Interviewer: What stands out on the surface this nanobody is meant to cover?

Designer: An aspartate at the end of a helix, with one histidine right after it and another a helical turn earlier. That is a small polar, acidic spot, and greasy helix surface lies close by. The target is a DUF2470 domain-containing protein from Balneatrix alpica.

Interviewer: Let's have both sequences.

Designer: Numbering simply counts along each chain, so it won't match standard antibody schemes.

Target: MAANSPSWQAVIEHMTADHADALLAYAQHYGQRPQAQQATLINMDLVHLELLVDGEKLRINLIAPLASLSDARPVLVKMAIEARSALNEQHVEKHVQQ

Starting nanobody: QVQLQESGGGLVQAGGSLKLSCTASGLTFFIDAEGWFRQIARKKREFVASIKIMEPRTNYLDSVKGRFIISRDDAKNTLYLQMNSLKPEDTAVYYCAASTSEGALREPEENAYWGQGTQVTVSS

The aspartate is D18, and the histidines are H19 and H14. Nothing here is measured: the structures are predicted, and every verdict on binding is a computed one, drawn from how a structure prediction model rates the interface.

Interviewer: The first step pairs two changes, F to D at position 29 and M to F at position 54. Do they strengthen the predicted binding of the binder to the target?

Designer: No, predicted binding gets weaker, so the starting design remains the reference. Position 29 is in CDR1 and 54 in CDR2. The model can't place the starting design on the target with confidence, nor this variant, so there are no contacts to explain the drop. What is certain is the chemistry: D29 swaps a large greasy ring for a negative charge, while F54 stays greasy and becomes aromatic.

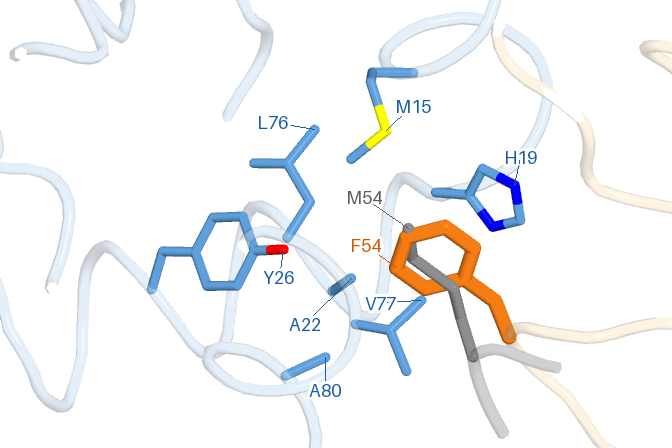
M to F at position 54, with the old side chain in gray, the new one in orange and target residues M15, H19, A22, Y26, L76, V77 and A80 in blue. Here and below, any dashes link polar atoms that lie close in one sampled model; some don't hold up in repeat predictions, and the text doesn't count them.

Interviewer: Next, F to S at position 29 comes with M to L at position 54. Any predicted binding benefit?

Designer: None; the pair is a predicted liability, and the reference stands. S29 is small and polar where F29 is big and greasy, whereas L54 is a mild swap for methionine. Neither version has a trustworthy pose, so the blame can't be divided between them.

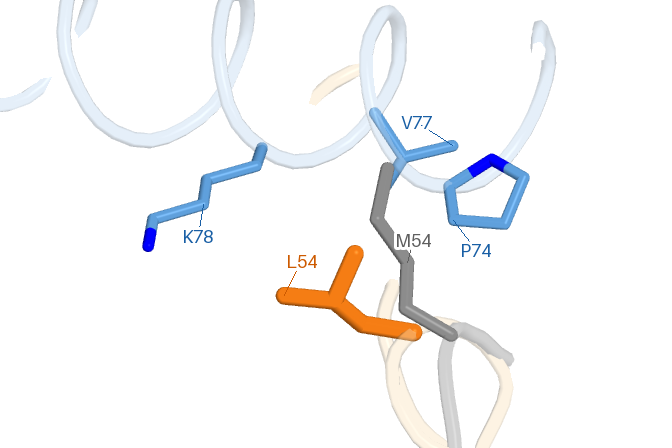
M to L at position 54, with the old binder laid onto the new pose, beside target residues P74, V77 and K78.

Interviewer: Then T to E at position 28 and F to R at position 29, neighbors in CDR1. Is predicted binding better after these, or not?

Designer: Not; it's worse by prediction, and neither change is kept. One adds a negative charge and the other trades an aromatic ring for a positive one. Again no reliable contacts exist before or after, so the reason stays open.

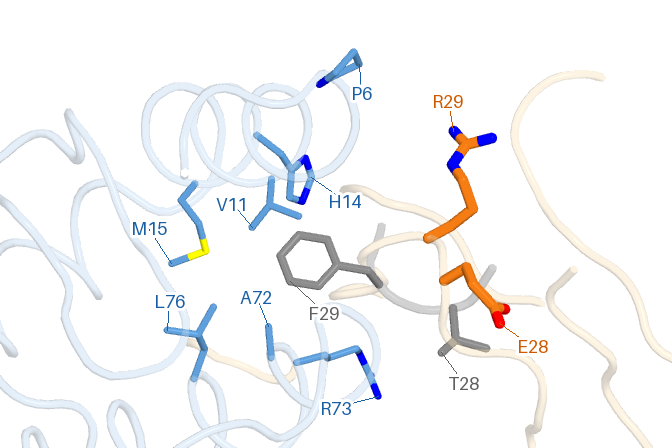
F to R at position 29 and T to E at position 28, with target residues P6, V11, H14, M15, A72, R73 and L76.

Interviewer: Now F to G at position 30, alongside M to F at position 54 again. Does that strengthen the predicted binding?

Designer: No, the model expects weaker binding, and the reference doesn't move. G30 removes a whole aromatic side chain from CDR1. F54 has now appeared in two losing pairs, but never alone, so it can't be judged by itself. The interface is still unplaced.

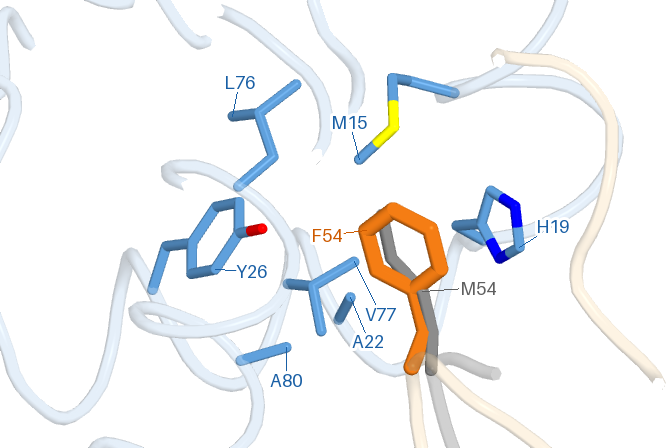
M to F at position 54, with target residues M15, H19, A22, Y26, L76, V77 and A80.

Interviewer: The next step has L to S at position 27 and D to H at position 32, both in CDR1. Any predicted benefit from them?

Designer: No, a predicted loss, and both are dropped. S27 gives up a greasy side chain, and H32 replaces an acid with a ring that can form hydrogen bonds. With no dependable pose on either side, I can't say which one hurts.

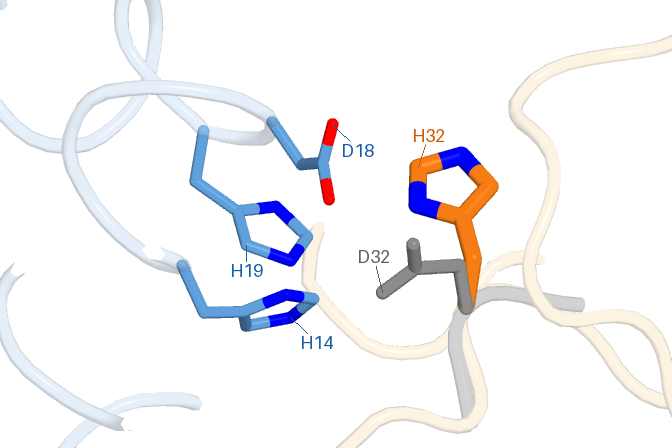
D to H at position 32, with target residues H14, D18 and H19.

Interviewer: F to Y at position 29 comes with E to M at position 102, which is in CDR3. Is predicted binding better, or not?

Designer: Not better; the prediction is worse, and the reference stays. Y29 keeps the ring and adds a hydroxyl, while M102 swaps a negative charge for a greasy chain. The contacts can't settle it, because the model commits to no arrangement.

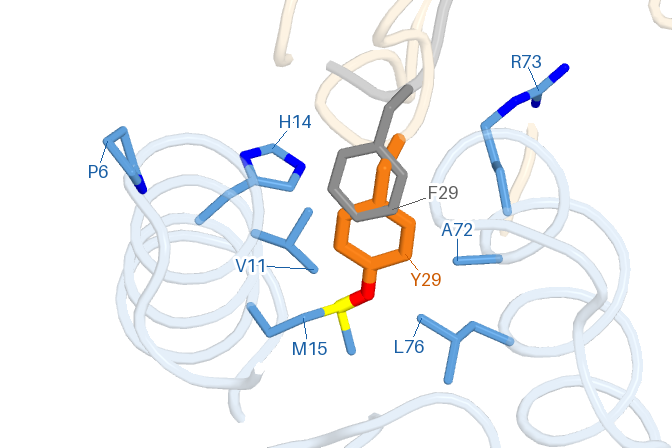
F to Y at position 29, with target residues P6, V11, H14, M15, A72, R73 and L76.

Interviewer: I to V at position 31, plus E to L at position 55 in CDR2. Does this pair strengthen the predicted binding?

Designer: No, it weakens it, according to the model, and neither is carried forward. V31 only trims a greasy side chain; L55 is the bigger shift, from acidic to greasy. That makes L55 the natural suspect, but nothing in this step isolates it, and there is no firm pose to consult.

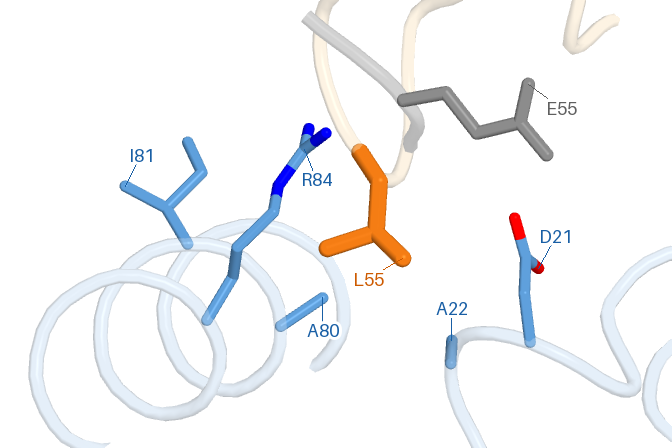
E to L at position 55, with target residues D21, A22, A80, I81 and R84.

Interviewer: A single change now, T to S at position 28. Any predicted benefit?

Designer: None; it's a predicted liability, so T28 stays. Serine keeps the hydroxyl and loses only a methyl group. The result does belong to this change alone, but without a confident interface I can't tell what the methyl was doing.

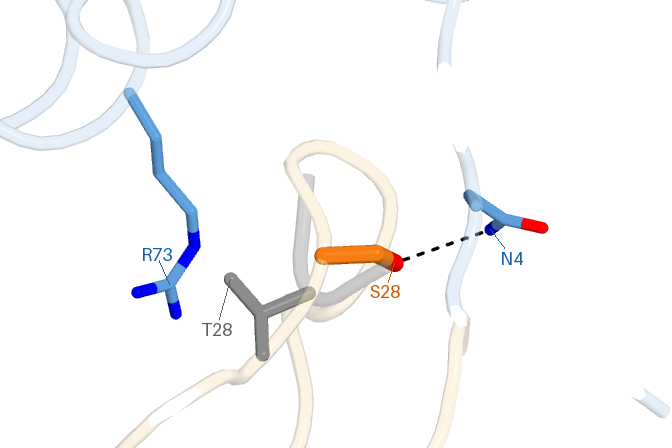
T to S at position 28, with target residues N4 and R73.

Interviewer: D to N at position 32, together with E to K at position 102. Is predicted binding better after them, or not?

Designer: Better, yes, and by a large predicted margin. Both changes go into the new reference. The interface now has a usable pose: N32 hydrogen-bonds to the target's H14, D18 and H19, and K102 hydrogen-bonds to the backbone of A17 and lies against D18. A likely reason is charge, since two acids give way to a neutral amide and a positive lysine beside the target's own acid. The step doesn't split the credit between them.

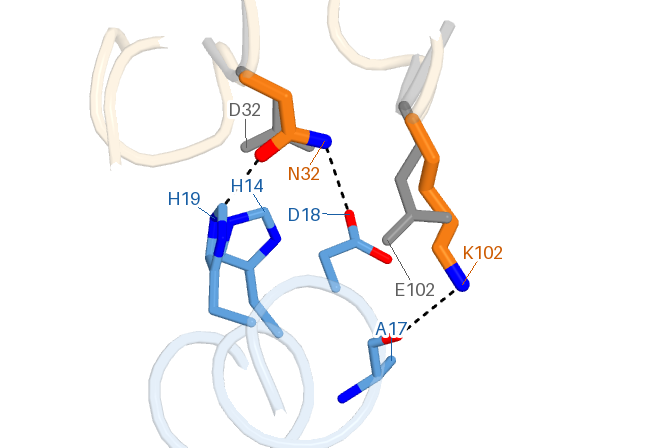
D to N at position 32 and E to K at position 102, with target residues H14, A17, D18 and H19.

Interviewer: From that reference, M to Y at position 54 and E to S at position 55. Do they strengthen the predicted binding?

Designer: Yes, predicted binding improves, and both are kept. M54 already covers M15, H19, L76, V77 and A80 on the target; Y54 keeps those and adds A22, though a backbone hydrogen bond to R84 goes. E55 rests on R84 but has the like charge of D21 nearby, while S55 only grazes I81 and R84. F29 also loses its touch on M15. My inference is that a broad ring on a greasy patch and one less acid near D21 both help, in shares this step can't separate.

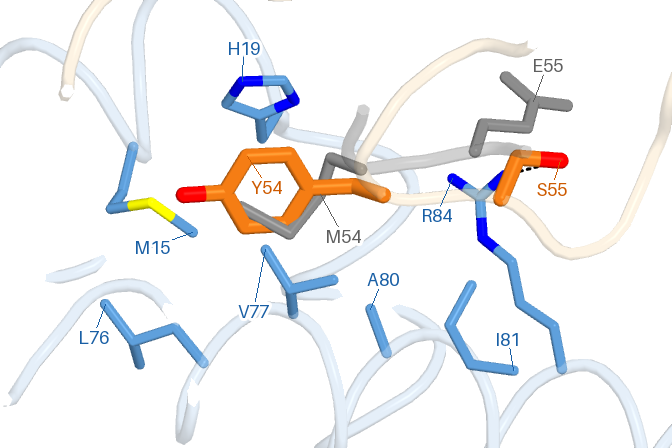
M to Y at position 54 and E to S at position 55, with target residues M15, H19, L76, V77, A80, I81 and R84.

Interviewer: Back to position 32, with N to S. Any predicted benefit there?

Designer: No, a large predicted loss, and N32 stays. The hydrogen bonds to H14, D18 and H19 all vanish, leaving slight contact with H19. Y54 also comes off A22. Serine is probably too short to do asparagine's job here.

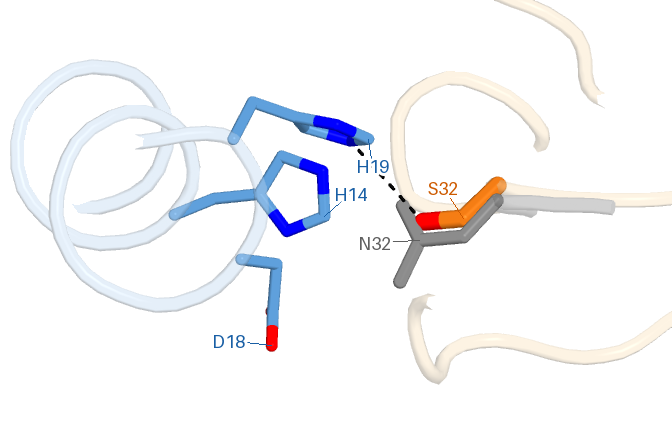
N to S at position 32, with target residues H14, D18 and H19.

Interviewer: And N to D at position 32, which restores the starting residue. Is predicted binding better, or not?

Designer: Not; it's predicted to be worse, though the drop is smaller than with serine. D32 still hydrogen-bonds to H14 and H19, but its bond to D18 is replaced by two like charges close together, the probable cause. Y54 also loses A22 and A80, and P56 loses R84. So N32 earns its place on its own, at least with K102 present.

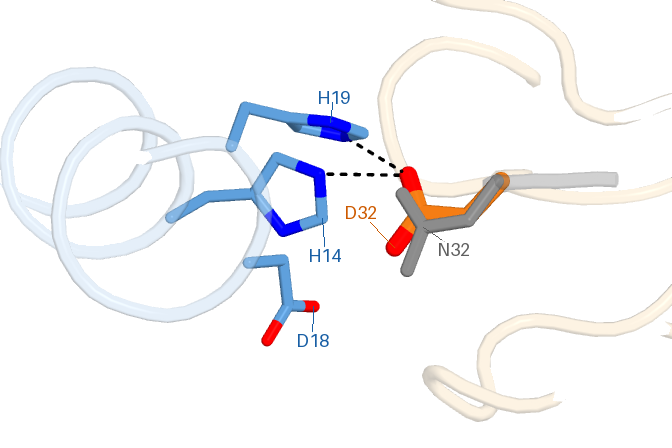
N to D at position 32, with target residues H14, D18 and H19.

Interviewer: I to V at position 31 returns, this time alone. Does it strengthen the predicted binding?

Designer: No, predicted binding stays about the same, and the reference keeps I31. This residue's contact is a hydrogen bond from its backbone to the target's R73, and V31 makes the same one. Changing one greasy side chain for a slightly smaller one plausibly leaves that alone.

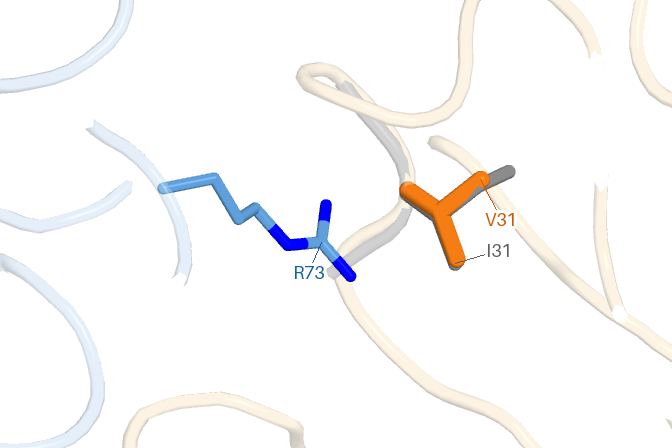
I to V at position 31, with target residue R73.

Interviewer: F to G at position 29, also alone. Any predicted binding benefit?

Designer: None; it's a severe predicted liability, and F29 stays. In the reference, F29 sits against P6, V11, H14, R73 and L76. Glycine has no side chain to fill that space, which likely explains why the model no longer finds a convincing pose.

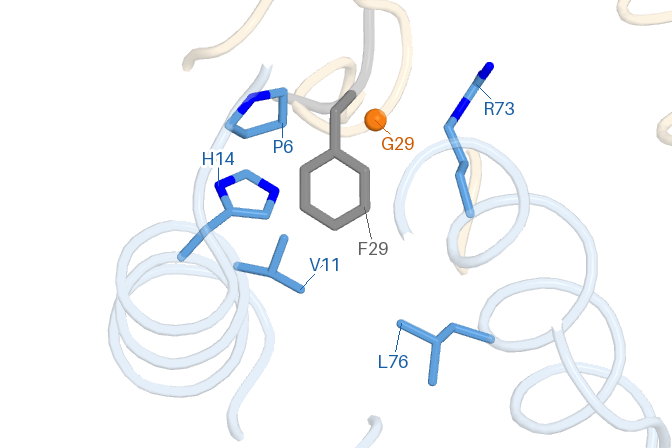
F to G at position 29, with target residues P6, V11, H14, R73 and L76.

Interviewer: In CDR2, I to V at position 53 and Y to H at position 54. Is predicted binding better after these, or not?

Designer: Not; it's far worse by prediction, and both are rejected. I53 touches R73 and V77, and Y54 covers M15, H19, A22, L76, V77 and A80. Afterward the pose can't be trusted. H54 is smaller and more polar than tyrosine, which may suit a greasy patch poorly, but I53V could contribute too.

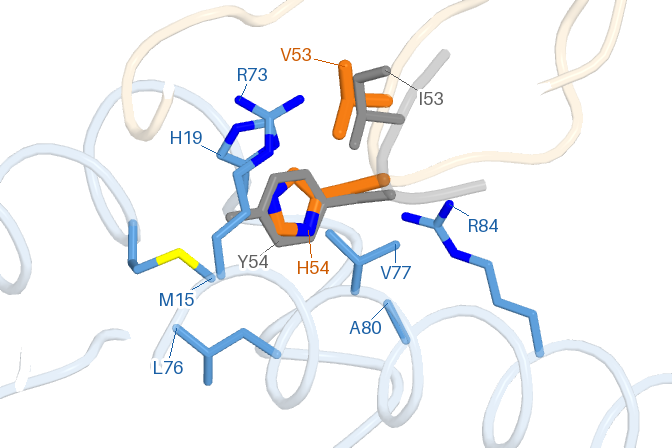
Y to H at position 54 and I to V at position 53, with target residues M15, H19, R73, L76, V77, A80 and R84.

Interviewer: F to V at position 29, with S to E at position 55. Do they strengthen the predicted binding?

Designer: No, the model has binding much weaker, and the reference holds. V29 keeps P6 and V11 and gains a backbone hydrogen bond to H14, but its side chain no longer covers H14, R73 or L76. E55 regains R84 and again sits near D21 with the same charge. There are gains elsewhere, including a salt bridge from the binder's E34 to R73, while I31 loses its backbone bond to R73 and P56 loses R84. The smaller side chain and the returned acid are both plausible causes, not separable here.

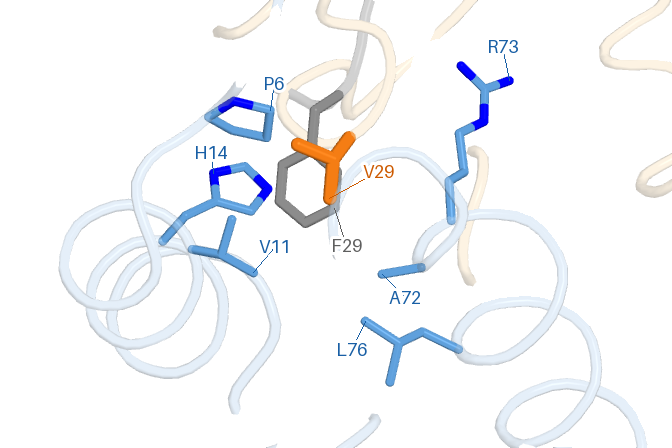
F to V at position 29, with target residues P6, V11, H14, A72, R73 and L76.

Interviewer: P to A at position 56, the next residue along CDR2. Any predicted benefit?

Designer: Yes, a predicted benefit, and A56 joins the reference. The contacts don't really account for it. P56 touches I81 and R84; A56 keeps only I81, S55 takes up R84, and Y54 lets go of A22. Perhaps the smaller residue lets its neighbor settle better, but that is a guess.

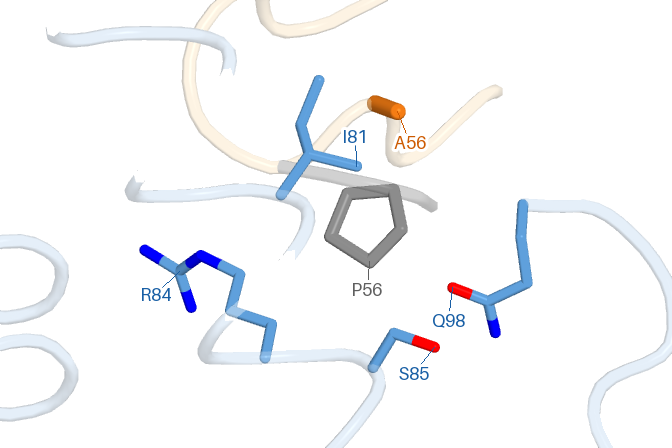
P to A at position 56, with target residues I81, R84, S85 and Q98.

Interviewer: Y to R at position 54. Is predicted binding better after that, or not?

Designer: Not; it's far worse in the prediction, and Y54 stays. In the reference, Y54 covers M15, H19, L76 and V77, and its backbone hydrogen-bonds to R84. With R54 the model has no confident placement. A charged chain is probably a poor replacement for a ring over a mostly greasy patch.

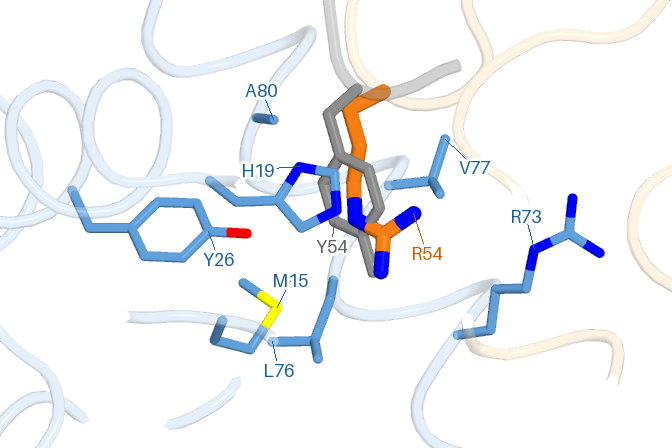
Y to R at position 54, with target residues M15, H19, Y26, R73, L76, V77 and A80.

Interviewer: Where does that leave the design?

Designer: The best is the reference after P56A. It carries five changes from the start: D32N, M54Y, E55S, P56A and E102K. It is predicted to bind far better than the starting design, with moderate confidence in the interface. Whether it really binds is unknown.

Final nanobody: QVQLQESGGGLVQAGGSLKLSCTASGLTFFINAEGWFRQIARKKREFVASIKIYSARTNYLDSVKGRFIISRDDAKNTLYLQMNSLKPEDTAVYYCAASTSKGALREPEENAYWGQGTQVTVSS

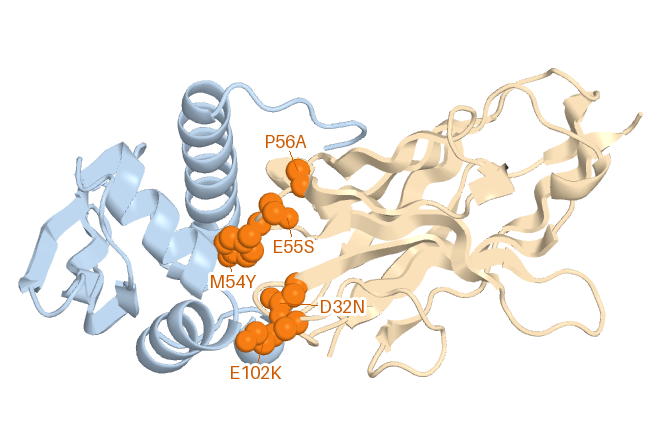
The whole final complex, with the target in pale blue, the binder in pale orange and the side chains that differ from the start as orange spheres.

Interviewer: So what does this target want from a binder?

Designer: The predictions favor three anchors. Around D18, they favor a neutral side chain that can hydrogen-bond to D18 and both histidines: N32 does this, serine loses the bonds, and aspartate brings repulsion. K102 fits the same acidic spot, but it arrived with N32 and is never tested alone.

The second anchor is a large aromatic at position 29, against P6, V11, H14, R73 and L76. Glycine alone is heavily penalized, and every other replacement loses too, though always with a partner change. Even tyrosine fails in its pair, so phenylalanine is the safest choice.

The third is Y54, over M15, H19, L76 and V77. Arginine alone is strongly disfavored there, and histidine fares badly in a pair.

Beside it, small residues at 55 and 56 look favorable. Acid at 55 sits near D21, so it's best avoided, though its cost is never isolated. Position 31 tolerates valine, as its contact comes from the backbone. In short, the predictions favor aromatic rings for the greasy helix surface, asparagine and lysine around D18, and no added acid near D18 or D21.